# A nanobody on the helical face of TnpV

What gives this patch of the target its character? A glutamate does. It sits on a helix among leucine, tyrosine and arginine side chains, so a binder must cope with charge and grease side by side.

The target is the TnpV protein from Desulfitobacteriaceae, possibly one domain of it, and the binder is a nanobody. Every structure and outcome here is computed by a prediction model; none has been tested at the bench.

Target sequence: MKKHIADKKSGISYTRNGDYHISGLDSQKQEYEIRRFGREHLQYLKENQPMMYTEFLLSGRINAYLHEVDIKAMEMINRLVREYSLQQGVTEQLKAKNQMEWVGRMNNIRNAVEEVVRNEITS

Starting binder sequence: QVQLQESGGGVVGPGGSLRLACAFSGRTFSKYSMAWFRQTPGEERDFVAAIYVILGISSYGDFVEGRFTITRDNAKNTVNLQMNFLKPEDTADYYCAASRGVFFLMSRGYWGQGTQVTVSS

In silico complex, binder last:
């Protein structure tokens, strides 16, 4: 439901200040957070599945769908990074012994995993 | 094109073991990631295990707790799920799935018909 970041666990309200949108309780738009993977998938839909894109747009479901794509993509990235890092020996023990090597190897793992996930959501 | 057929399900007592097999029919088995999911009536399918071919890693659902092992045999075009220490809550229909990516549910994965596993005292 919800608008925007809108969870309301904290009761945060926004005002019009540099960094904020006015998205308070009087907003008439339902907001879904759309991040990088959702935006990339949206471009894929527009270019490769125009009938599906149009149907989602006209039914008002496009933003909810793209939000789900973002959630699923991040969940898969987290799972694959965890499993791949264990396979590659990139452990907390390595981090404690050689933090610079750990960071470098973890970055490589994240990049490889993100490429796999991105390729799937844009194909 | 791609067809999957599960086998090896059955009835077993608590603490018992079963070995499920999935036969892959089609070209280029080695390019497919393979997974097992399970489902009880009225619920969504739960992730059990996968072998992701692109990264060469295996993954398991949290409820597996080290009891199951997924293996792949490219010479026989099969994937197996060895299930040990079975519990009544493992009772479900078990489905084999194949995907050229990592998303079995979101992407167009191929699915078998399922094989029933029943764990009862």
């Amino acid at each position: 439901m919800k608008k925007h970041i809108a969870d309301k666990k904290s009761g945060i309200s926004y005002t019009r200040n540099g960094d904020y949108h006015i998205s308070g309780l009087d907003s008439q738009k339902q907001e879904y957070e759309i991040r990088r993977f959702g935006r990339e998938h949206l471009q894929y839909l527009k270019e490769n599945q125009p009938m599906m894109y149009t149907e989602f747009l006209l039914s008002g479901r496009i933003n909810a769908y793209l939000h789900e794509v973002d959630i699923k993509a991040m969940e898969m990235i987290n799972r694959l990074v965890r499993e791949y890092s264990l396979q590659q020996g990139v452990t907390e023990q390595l981090k404690a012994k050689n933090q610079m090597e750990w960071v470098g190897r973890m970055n490589n793992i994240r990049n490889a995993v993100e490429e796999v996930v991105r390729n799937e959501i844009t194909s | 094109q791609v067809q999957l057929q599960e086998s090896g399900g059955g009835v077993v007592g608590p603490g018992g073991s079963l070995r499920l097999a999935c036969a892959f029919s089609g070209r280029t088995f080695s390019k497919y990631s393979m997974a097992w999911f399970r489902q009880t009536p009225g619920e969504e399918r739960d992730f059990v295990a996968a072998i992701y071919v692109i990264l060469g890693i295996s993954s398991y659902g949290d409820f597996v707790e080290g009891r199951f092992t997924i293996t792949r045999d490219n010479a026989k075009n099969t994937v197996n799920l060895q299930m040990n220490f079975l519990k009544p809550e493992d009772t479900a229909d078990y489905y084999c799935a194949a995907s050229r990516g990592v998303f079995f549910l979101m992407s167009r994965g191929y699915w078998g018909q399922g094989t029933q596993v029943t764990v009862s005292s």

That glutamate is the target's Glu83, with Arg79, Leu80 and Tyr84 close by. The binder reaches this helix mainly through its second loop (CDR2), while its third loop (CDR3) covers neighboring helices around Glu68, Met76 and Glu120. Residues are numbered straight along each chain. The starting design is the first parent.

## The second loop beside Glu83

The binder's Ile57 lies in CDR2 and packs against the target's Leu80, Glu83, Tyr84 and Gln87. How does I57K change predicted affinity for the target?

It probably lowers it, by a large margin, so the parent stays. The model settles on no reliable placement, leaving no new contacts to read. Lysine could in principle attract Glu83, but a likely cost is placing its charge beside Leu80 and Tyr84.

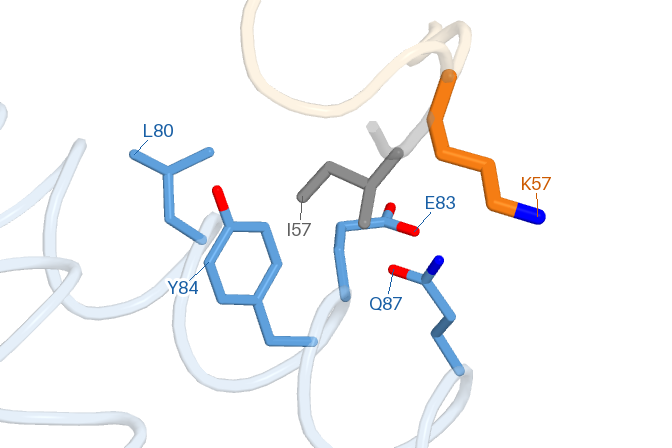
Close-up of I57K with the old side chain in gray, the new one in orange, and the target's Leu80, Glu83, Tyr84 and Gln87 in blue. In every panel, a dashed line is a polar contact in that particular model; the discussion ignores those that don't recur across predictions.

Also in CDR2, the binder's Tyr52 rests on the target's Leu80. Is the Y52W variant predicted to bind the target more strongly?

No, it appears to bind more weakly, and the parent is kept. The binder adopts a different pose, in which Trp52 packs on the target's His41 and Ile121 instead of Leu80. Tryptophan is still aromatic but larger, and perhaps too bulky for the original spot.

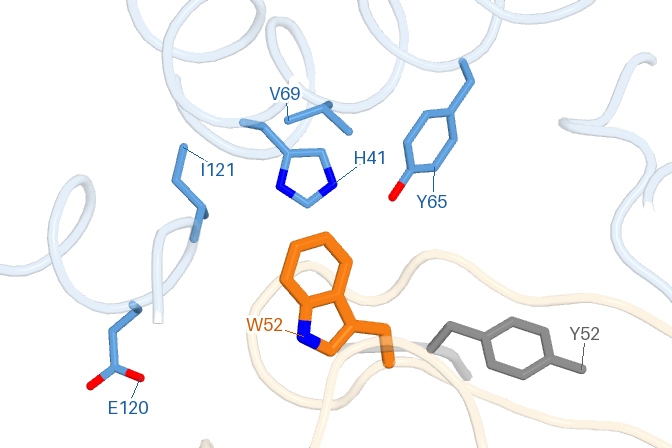
Close-up of Y52W, the old binder laid onto the new pose, with the target's His41, Tyr65, Val69, Glu120 and Ile121.

## The third loop near Glu120, and its CDR2 neighbors

The binder's Gly101, in CDR3, only just reaches the target's Glu120. Is binding predicted to be lost with G101R?

Yes, a steep decline is predicted, and the starting design remains the parent. No dependable pose emerges, so any contact made by Arg101 is unknown. Opposite charges might suggest a good match with Glu120; the likelier problem is size, since arginine is far bulkier than glycine.

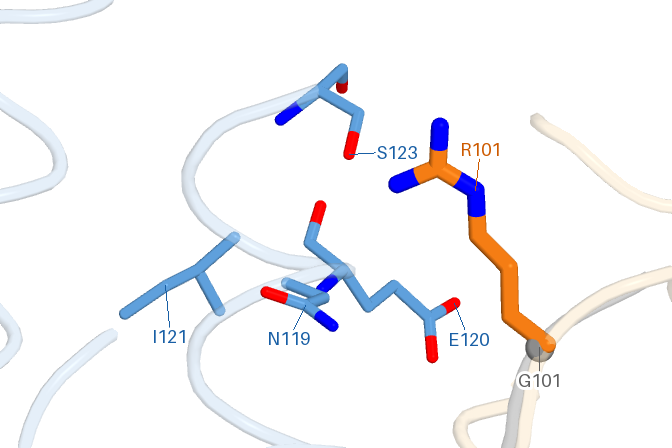
Close-up of G101R, the variant laid onto the earlier design's pose, with the target's Asn119, Glu120, Ile121 and Ser123.

Three CDR2 mutations come together next: I54M, I57N and S59H. In the parent, the binder's Ile54 packs on the target's Val116, Ile57 on Leu80, Glu83, Tyr84 and Gln87, and Ser59 on Glu83. True or false: the I54M, I57N, S59H variant is predicted to bind less tightly than the parent does.

True; it is predicted to bind much less tightly, and none of the three is carried forward. The interface cannot be placed with confidence. Polar asparagine may be a poor substitute for isoleucine beside Leu80, but the trial cannot separate the three effects.

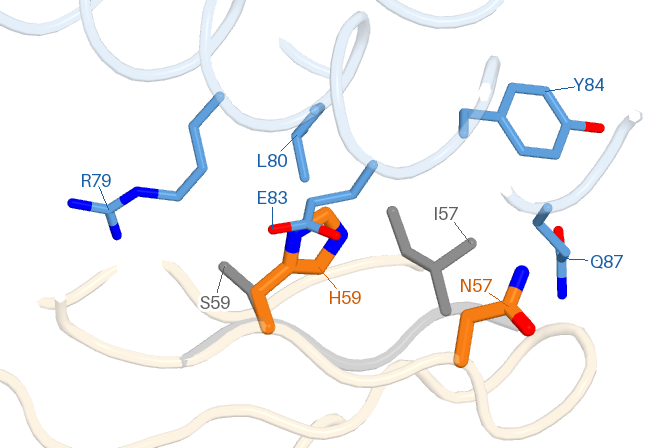
Close-up of I57N and S59H, the variant laid onto the earlier design's pose, with the target's Arg79, Leu80, Glu83, Tyr84 and Gln87.

Another trio spans both loops: I57E, S58R and G101S. The binder's Ile57 has the contacts just described, Ser58 comes only marginally near the target's Glu83, and Gly101 lightly meets Glu120. How does this combination change predicted affinity?

It probably lowers it, again by a wide margin, and the parent is unchanged. The prediction gives no trustworthy arrangement. Glu57 would bring negative charge toward the target's Glu83, a plausible source of repulsion, though the other two mutations may share the blame.

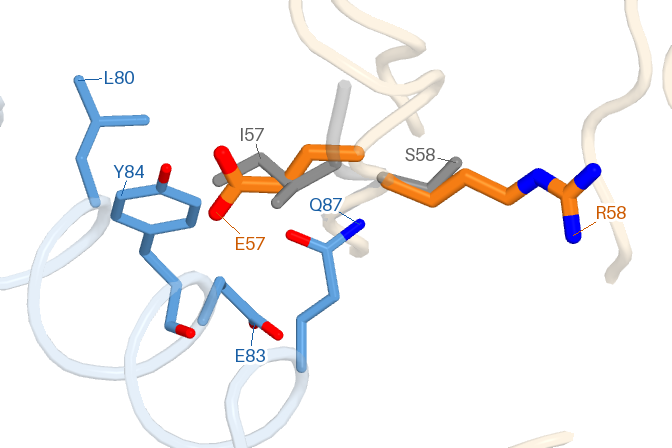
Close-up of I57E and S58R, the variant laid onto the earlier design's pose, with the target's Leu80, Glu83, Tyr84 and Gln87.

In CDR3, the binder's Val102 packs on the target's Met76 and Leu80, while its backbone hydrogen-bonds to Glu120. Is the V102N variant predicted to bind the target more strongly?

No, it appears to bind far more weakly, so valine stays. The model offers no firm pose to inspect. Asparagine is polar where valine is greasy, which probably suits Met76 and Leu80 badly.

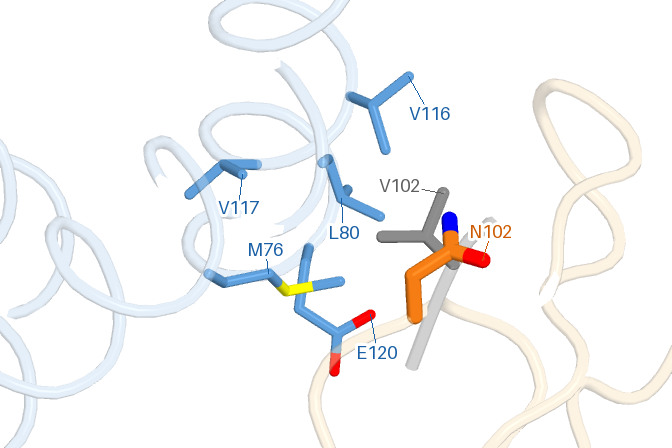
Close-up of V102N with the target's Met76, Leu80, Val116, Val117 and Glu120.

## Both loops across the helices

L55E, I57L and F103L are tried together. In the parent, the binder's Leu55 packs on the target's Leu80, Tyr84 and Val116; Ile57 on Leu80, Glu83, Tyr84 and Gln87; and Phe103 on Met76, Val117 and Glu120. Is binding predicted to be lost with these mutations?

No, it is predicted to be gained, and all three enter the new parent. Glu55 now makes only slight contact with Tyr84 and Gln87, Leu57 packs on Glu83 and Tyr84, and Leu103 packs on Met76 and Glu120, with a backbone hydrogen bond to Glu120. A backbone hydrogen bond from the binder's Gly56 to Gln87 disappears, but the unmutated Leu105 now packs on the target's Glu68, Val69 and Lys72. That added packing may help; which mutation deserves credit is unresolved.

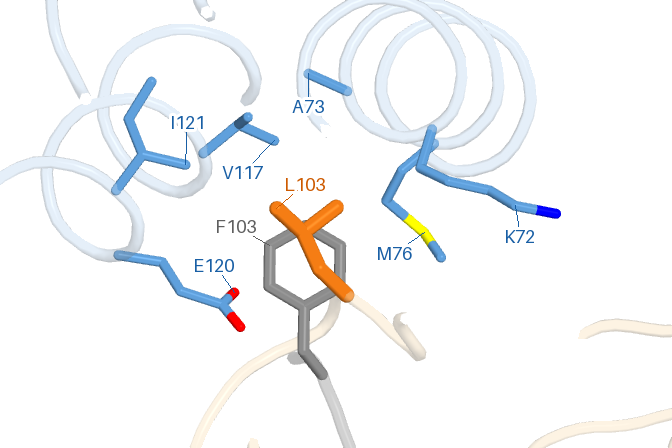
Close-up of F103L with the target's Lys72, Ala73, Met76, Val117, Glu120 and Ile121.

L105G takes away the side chain that, in the new parent, packs on the target's Glu68, Val69 and Lys72. True or false: this variant is predicted to bind the target less tightly than the parent does.

True; a large loss is predicted, and Leu105 stays. The pose shifts, leaving Gly105 only grazing the target's Gly11, Ile12 and Ser13. The binder's Arg108 gains hydrogen bonds to Tyr44 and to the backbone of Ser123, yet these do not seem to make up for it. Glycine simply has no side chain with which to pack.

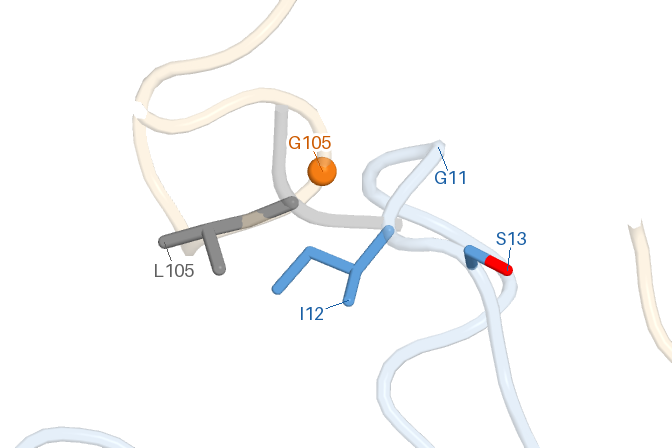
Close-up of L105G, the old binder laid onto the new pose, with the target's Gly11, Ile12 and Ser13.

## The second loop along Met76, Leu80 and Glu83

The binder's Ser58 sits at the edge of CDR2, barely within reach of the target's Glu83. How does S58A change predicted affinity?

It probably lowers it, plainly though not drastically, and the parent keeps its serine. Ala58 has the same marginal contact with Glu83, so the contacts do not explain the drop.

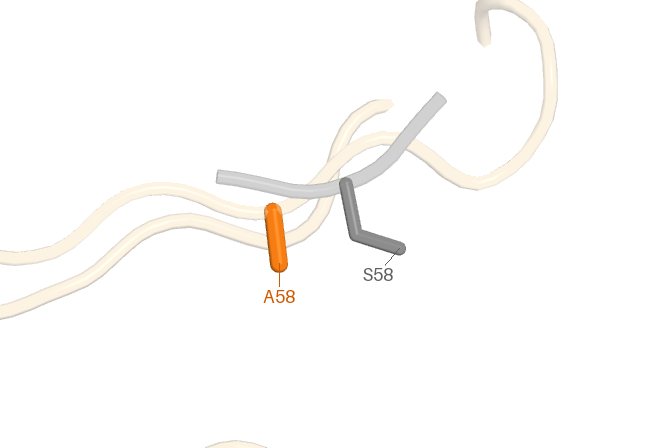
Close-up of S58A, where no target residue is close enough to be drawn.

Tyr52 of the binder now packs on the target's Met76 as well as Leu80. Is the Y52A variant predicted to bind more strongly?

No, it appears to bind much more weakly, and Tyr52 is retained. No pose is reliable enough to show what Ala52 does. Alanine is small and lacks the ring, so it probably gives up much of the packing on Met76 and Leu80.

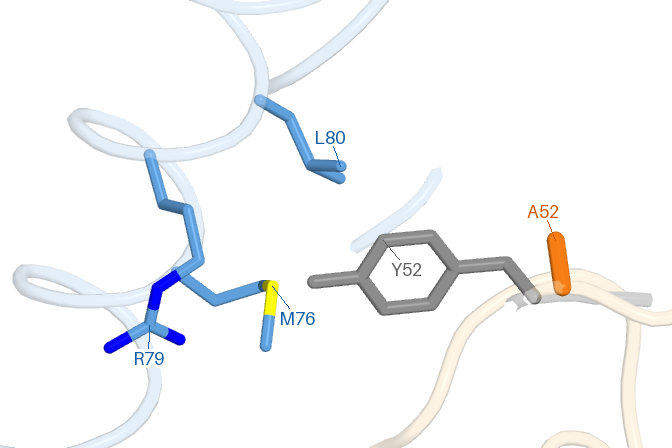
Close-up of Y52A, the variant laid onto the earlier design's pose, with the target's Met76, Arg79 and Leu80.

L57Y replaces the binder leucine that packs on the target's Glu83 and Tyr84. Is binding predicted to be lost?

Yes, a marked decline is predicted, and the parent keeps Leu57. The placement of Tyr57 is too uncertain to interpret. Its larger ring may not fit where leucine does.

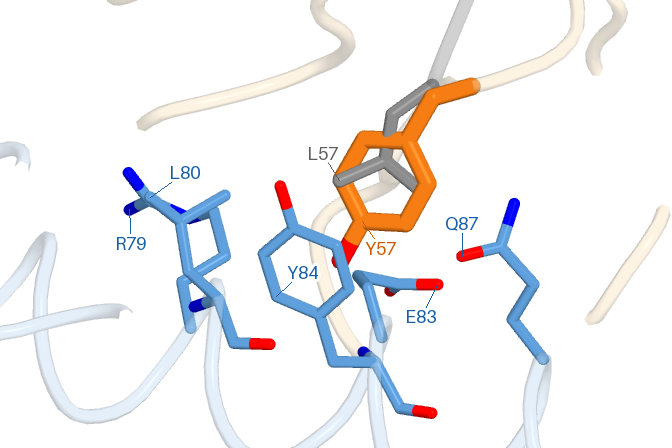
Close-up of L57Y, the variant laid onto the earlier design's pose, with the target's Arg79, Leu80, Glu83, Tyr84 and Gln87.

The next trial joins L57M, S58N and L105F. The binder's Leu57 packs on the target's Glu83 and Tyr84, Ser58 hardly meets Glu83, and Leu105 packs on Glu68, Val69 and Lys72. True or false: this variant is predicted to bind less tightly than the parent.

True; it is predicted to bind far less tightly, and none of these mutations is kept. Met57 and Asn58 hold their predecessors' contacts, whereas Phe105 packs on Val69 and Lys72 but not Glu68. The pose also shifts, costing Met106 its backbone hydrogen bond to Glu68 and Arg108 its hydrogen bond to Gln49. Phenylalanine's bulk may contribute, but the three mutations are not separated.

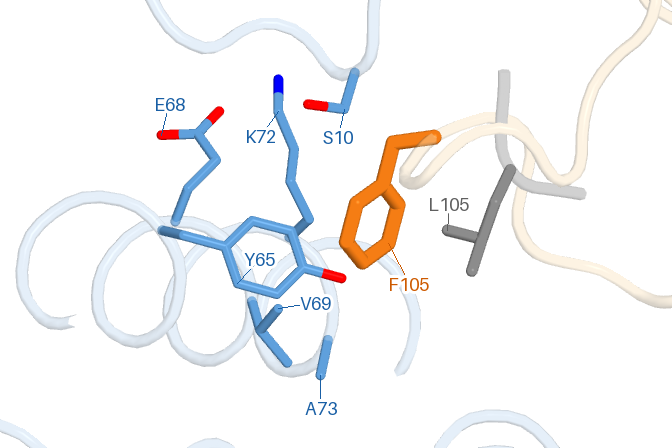
Close-up of L105F with the target's Ser10, Tyr65, Glu68, Val69, Lys72 and Ala73.

## Between Glu120 and Glu83

S59Q, V102Y and L103K arrive together. The binder's Ser59 packs on the target's Arg79 and Glu83, Val102 on Met76, Leu80 and Val116, and Leu103 on Met76 and Glu120. The backbones of Val102 and Leu103 both hydrogen-bond to Glu120. How does the trio change predicted affinity?

It probably lowers it severely, and the parent stands. The model finds no convincing pose. Lys103 would put a charge beside Met76, a possible penalty despite nearby Glu120, but no single mutation can be blamed.

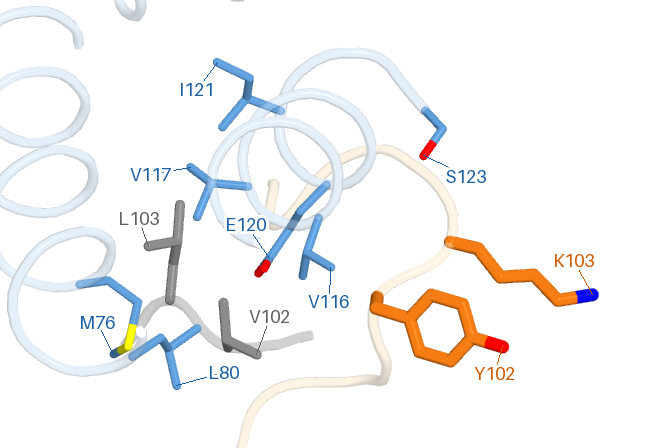
Close-up of V102Y and L103K, the variant laid onto the earlier design's pose, with the target's Met76, Leu80, Val116, Val117, Glu120, Ile121 and Ser123.

At binder position 57, leucine still packs on the target's Glu83 and Tyr84. Is the L57H variant predicted to bind more strongly?

No, it appears to bind more weakly, so leucine remains. His57 packs on Leu80 and Glu83 and gains a hydrogen bond to Glu83, while the binder's Val102 loses its packing on Leu80. The new polar contact apparently does not offset the loss of a greasy side chain here.

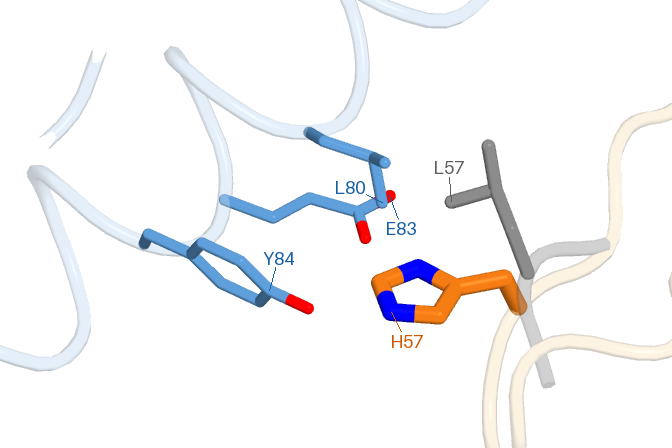
Close-up of L57H, the old binder laid onto the new pose, with the target's Leu80, Glu83 and Tyr84.

Y52F removes only the hydroxyl from the binder's Tyr52, which packs on the target's Met76 and Leu80. Is binding predicted to be lost?

No, it is predicted to be gained, and Phe52 joins the parent. It packs on the same two residues. Nearby, the binder's Ser59 gains hydrogen bonds to Arg79 and Glu83, and Tyr60 gains a backbone hydrogen bond to Arg79. A less polar ring probably suits Met76 and Leu80 better.

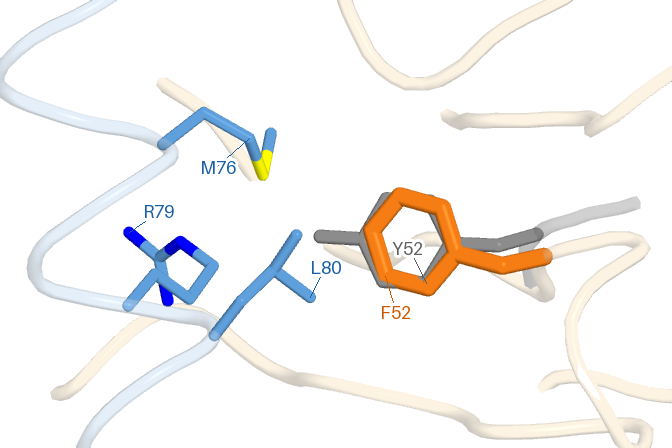
Close-up of Y52F with the target's Met76, Arg79 and Leu80.

S59H, F104L and S107D are combined on this parent. The binder's Ser59 packs on and hydrogen-bonds to the target's Arg79 and Glu83, Phe104 has no steady target contact, and Ser107 packs on Tyr65 and hydrogen-bonds to Glu68. True or false: the variant is predicted to bind less tightly than the parent.

True; much weaker binding is predicted, and all three are dropped. No pose is secure enough to show new contacts. Asp107 would set negative charge near Glu68, a plausible but unproven cause within this trio.

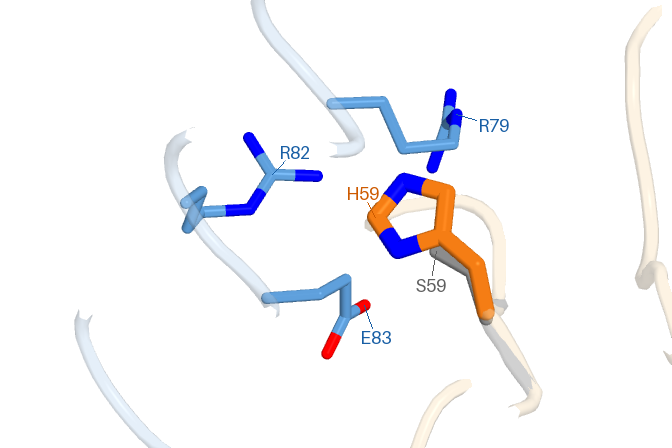
Close-up of S59H, the variant laid onto the earlier design's pose, with the target's Arg79, Arg82 and Glu83.

The best design overall is therefore the parent carrying L55E, I57L, F103L and Y52F, with a large predicted improvement over the start.

Final binder sequence: QVQLQESGGGVVGPGGSLRLACAFSGRTFSKYSMAWFRQTPGEERDFVAAIFVIEGLSSYGDFVEGRFTITRDNAKNTVNLQMNFLKPEDTADYYCAASRGVLFLMSRGYWGQGTQVTVSS

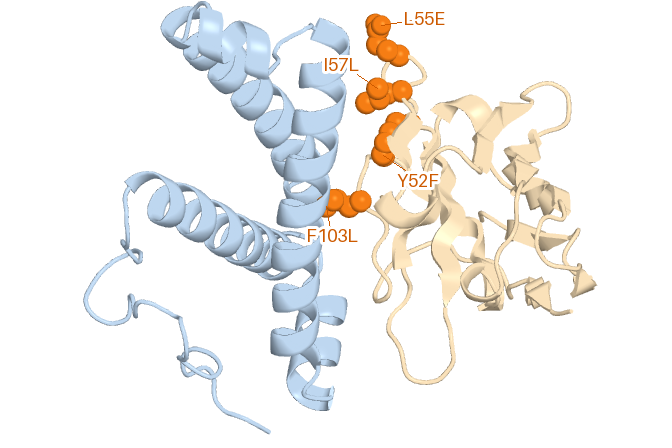
The whole final complex, with the target in pale blue, the binder in pale orange, and the side chains that differ from the start as orange spheres.

## What this target wants from a binder

Which positions carry the interface? In CDR2, the predictions favor a phenylalanine at 52 against the target's Met76 and Leu80; tyrosine serves less well, and tryptophan and alanine fare worse than the tyrosine they replace. Position 57 favors leucine beside Glu83 and Tyr84. Lysine, tyrosine and histidine each look worse there when tried alone, even though histidine hydrogen-bonds to Glu83. Ser59 is best left to engage Arg79 and Glu83, though its replacements were only tested in company.

In CDR3, a greasy valine at 102 suits Met76, Leu80 and Val116, while the backbones of 102 and 103 hydrogen-bond to Glu120. Leucine at 105 packs on Glu68 and Lys72, and glycine there is costly. Ser107 and Arg108 add polar contacts to Glu68 and Gln49.

What should be avoided? The predictions disfavor lysine at 57, asparagine at 102 and arginine at 101, where glycine should stay. Ser58 also merits keeping, for reasons the contacts do not reveal. The benefits of Glu55 and Leu103 remain tied to the trio that introduced them.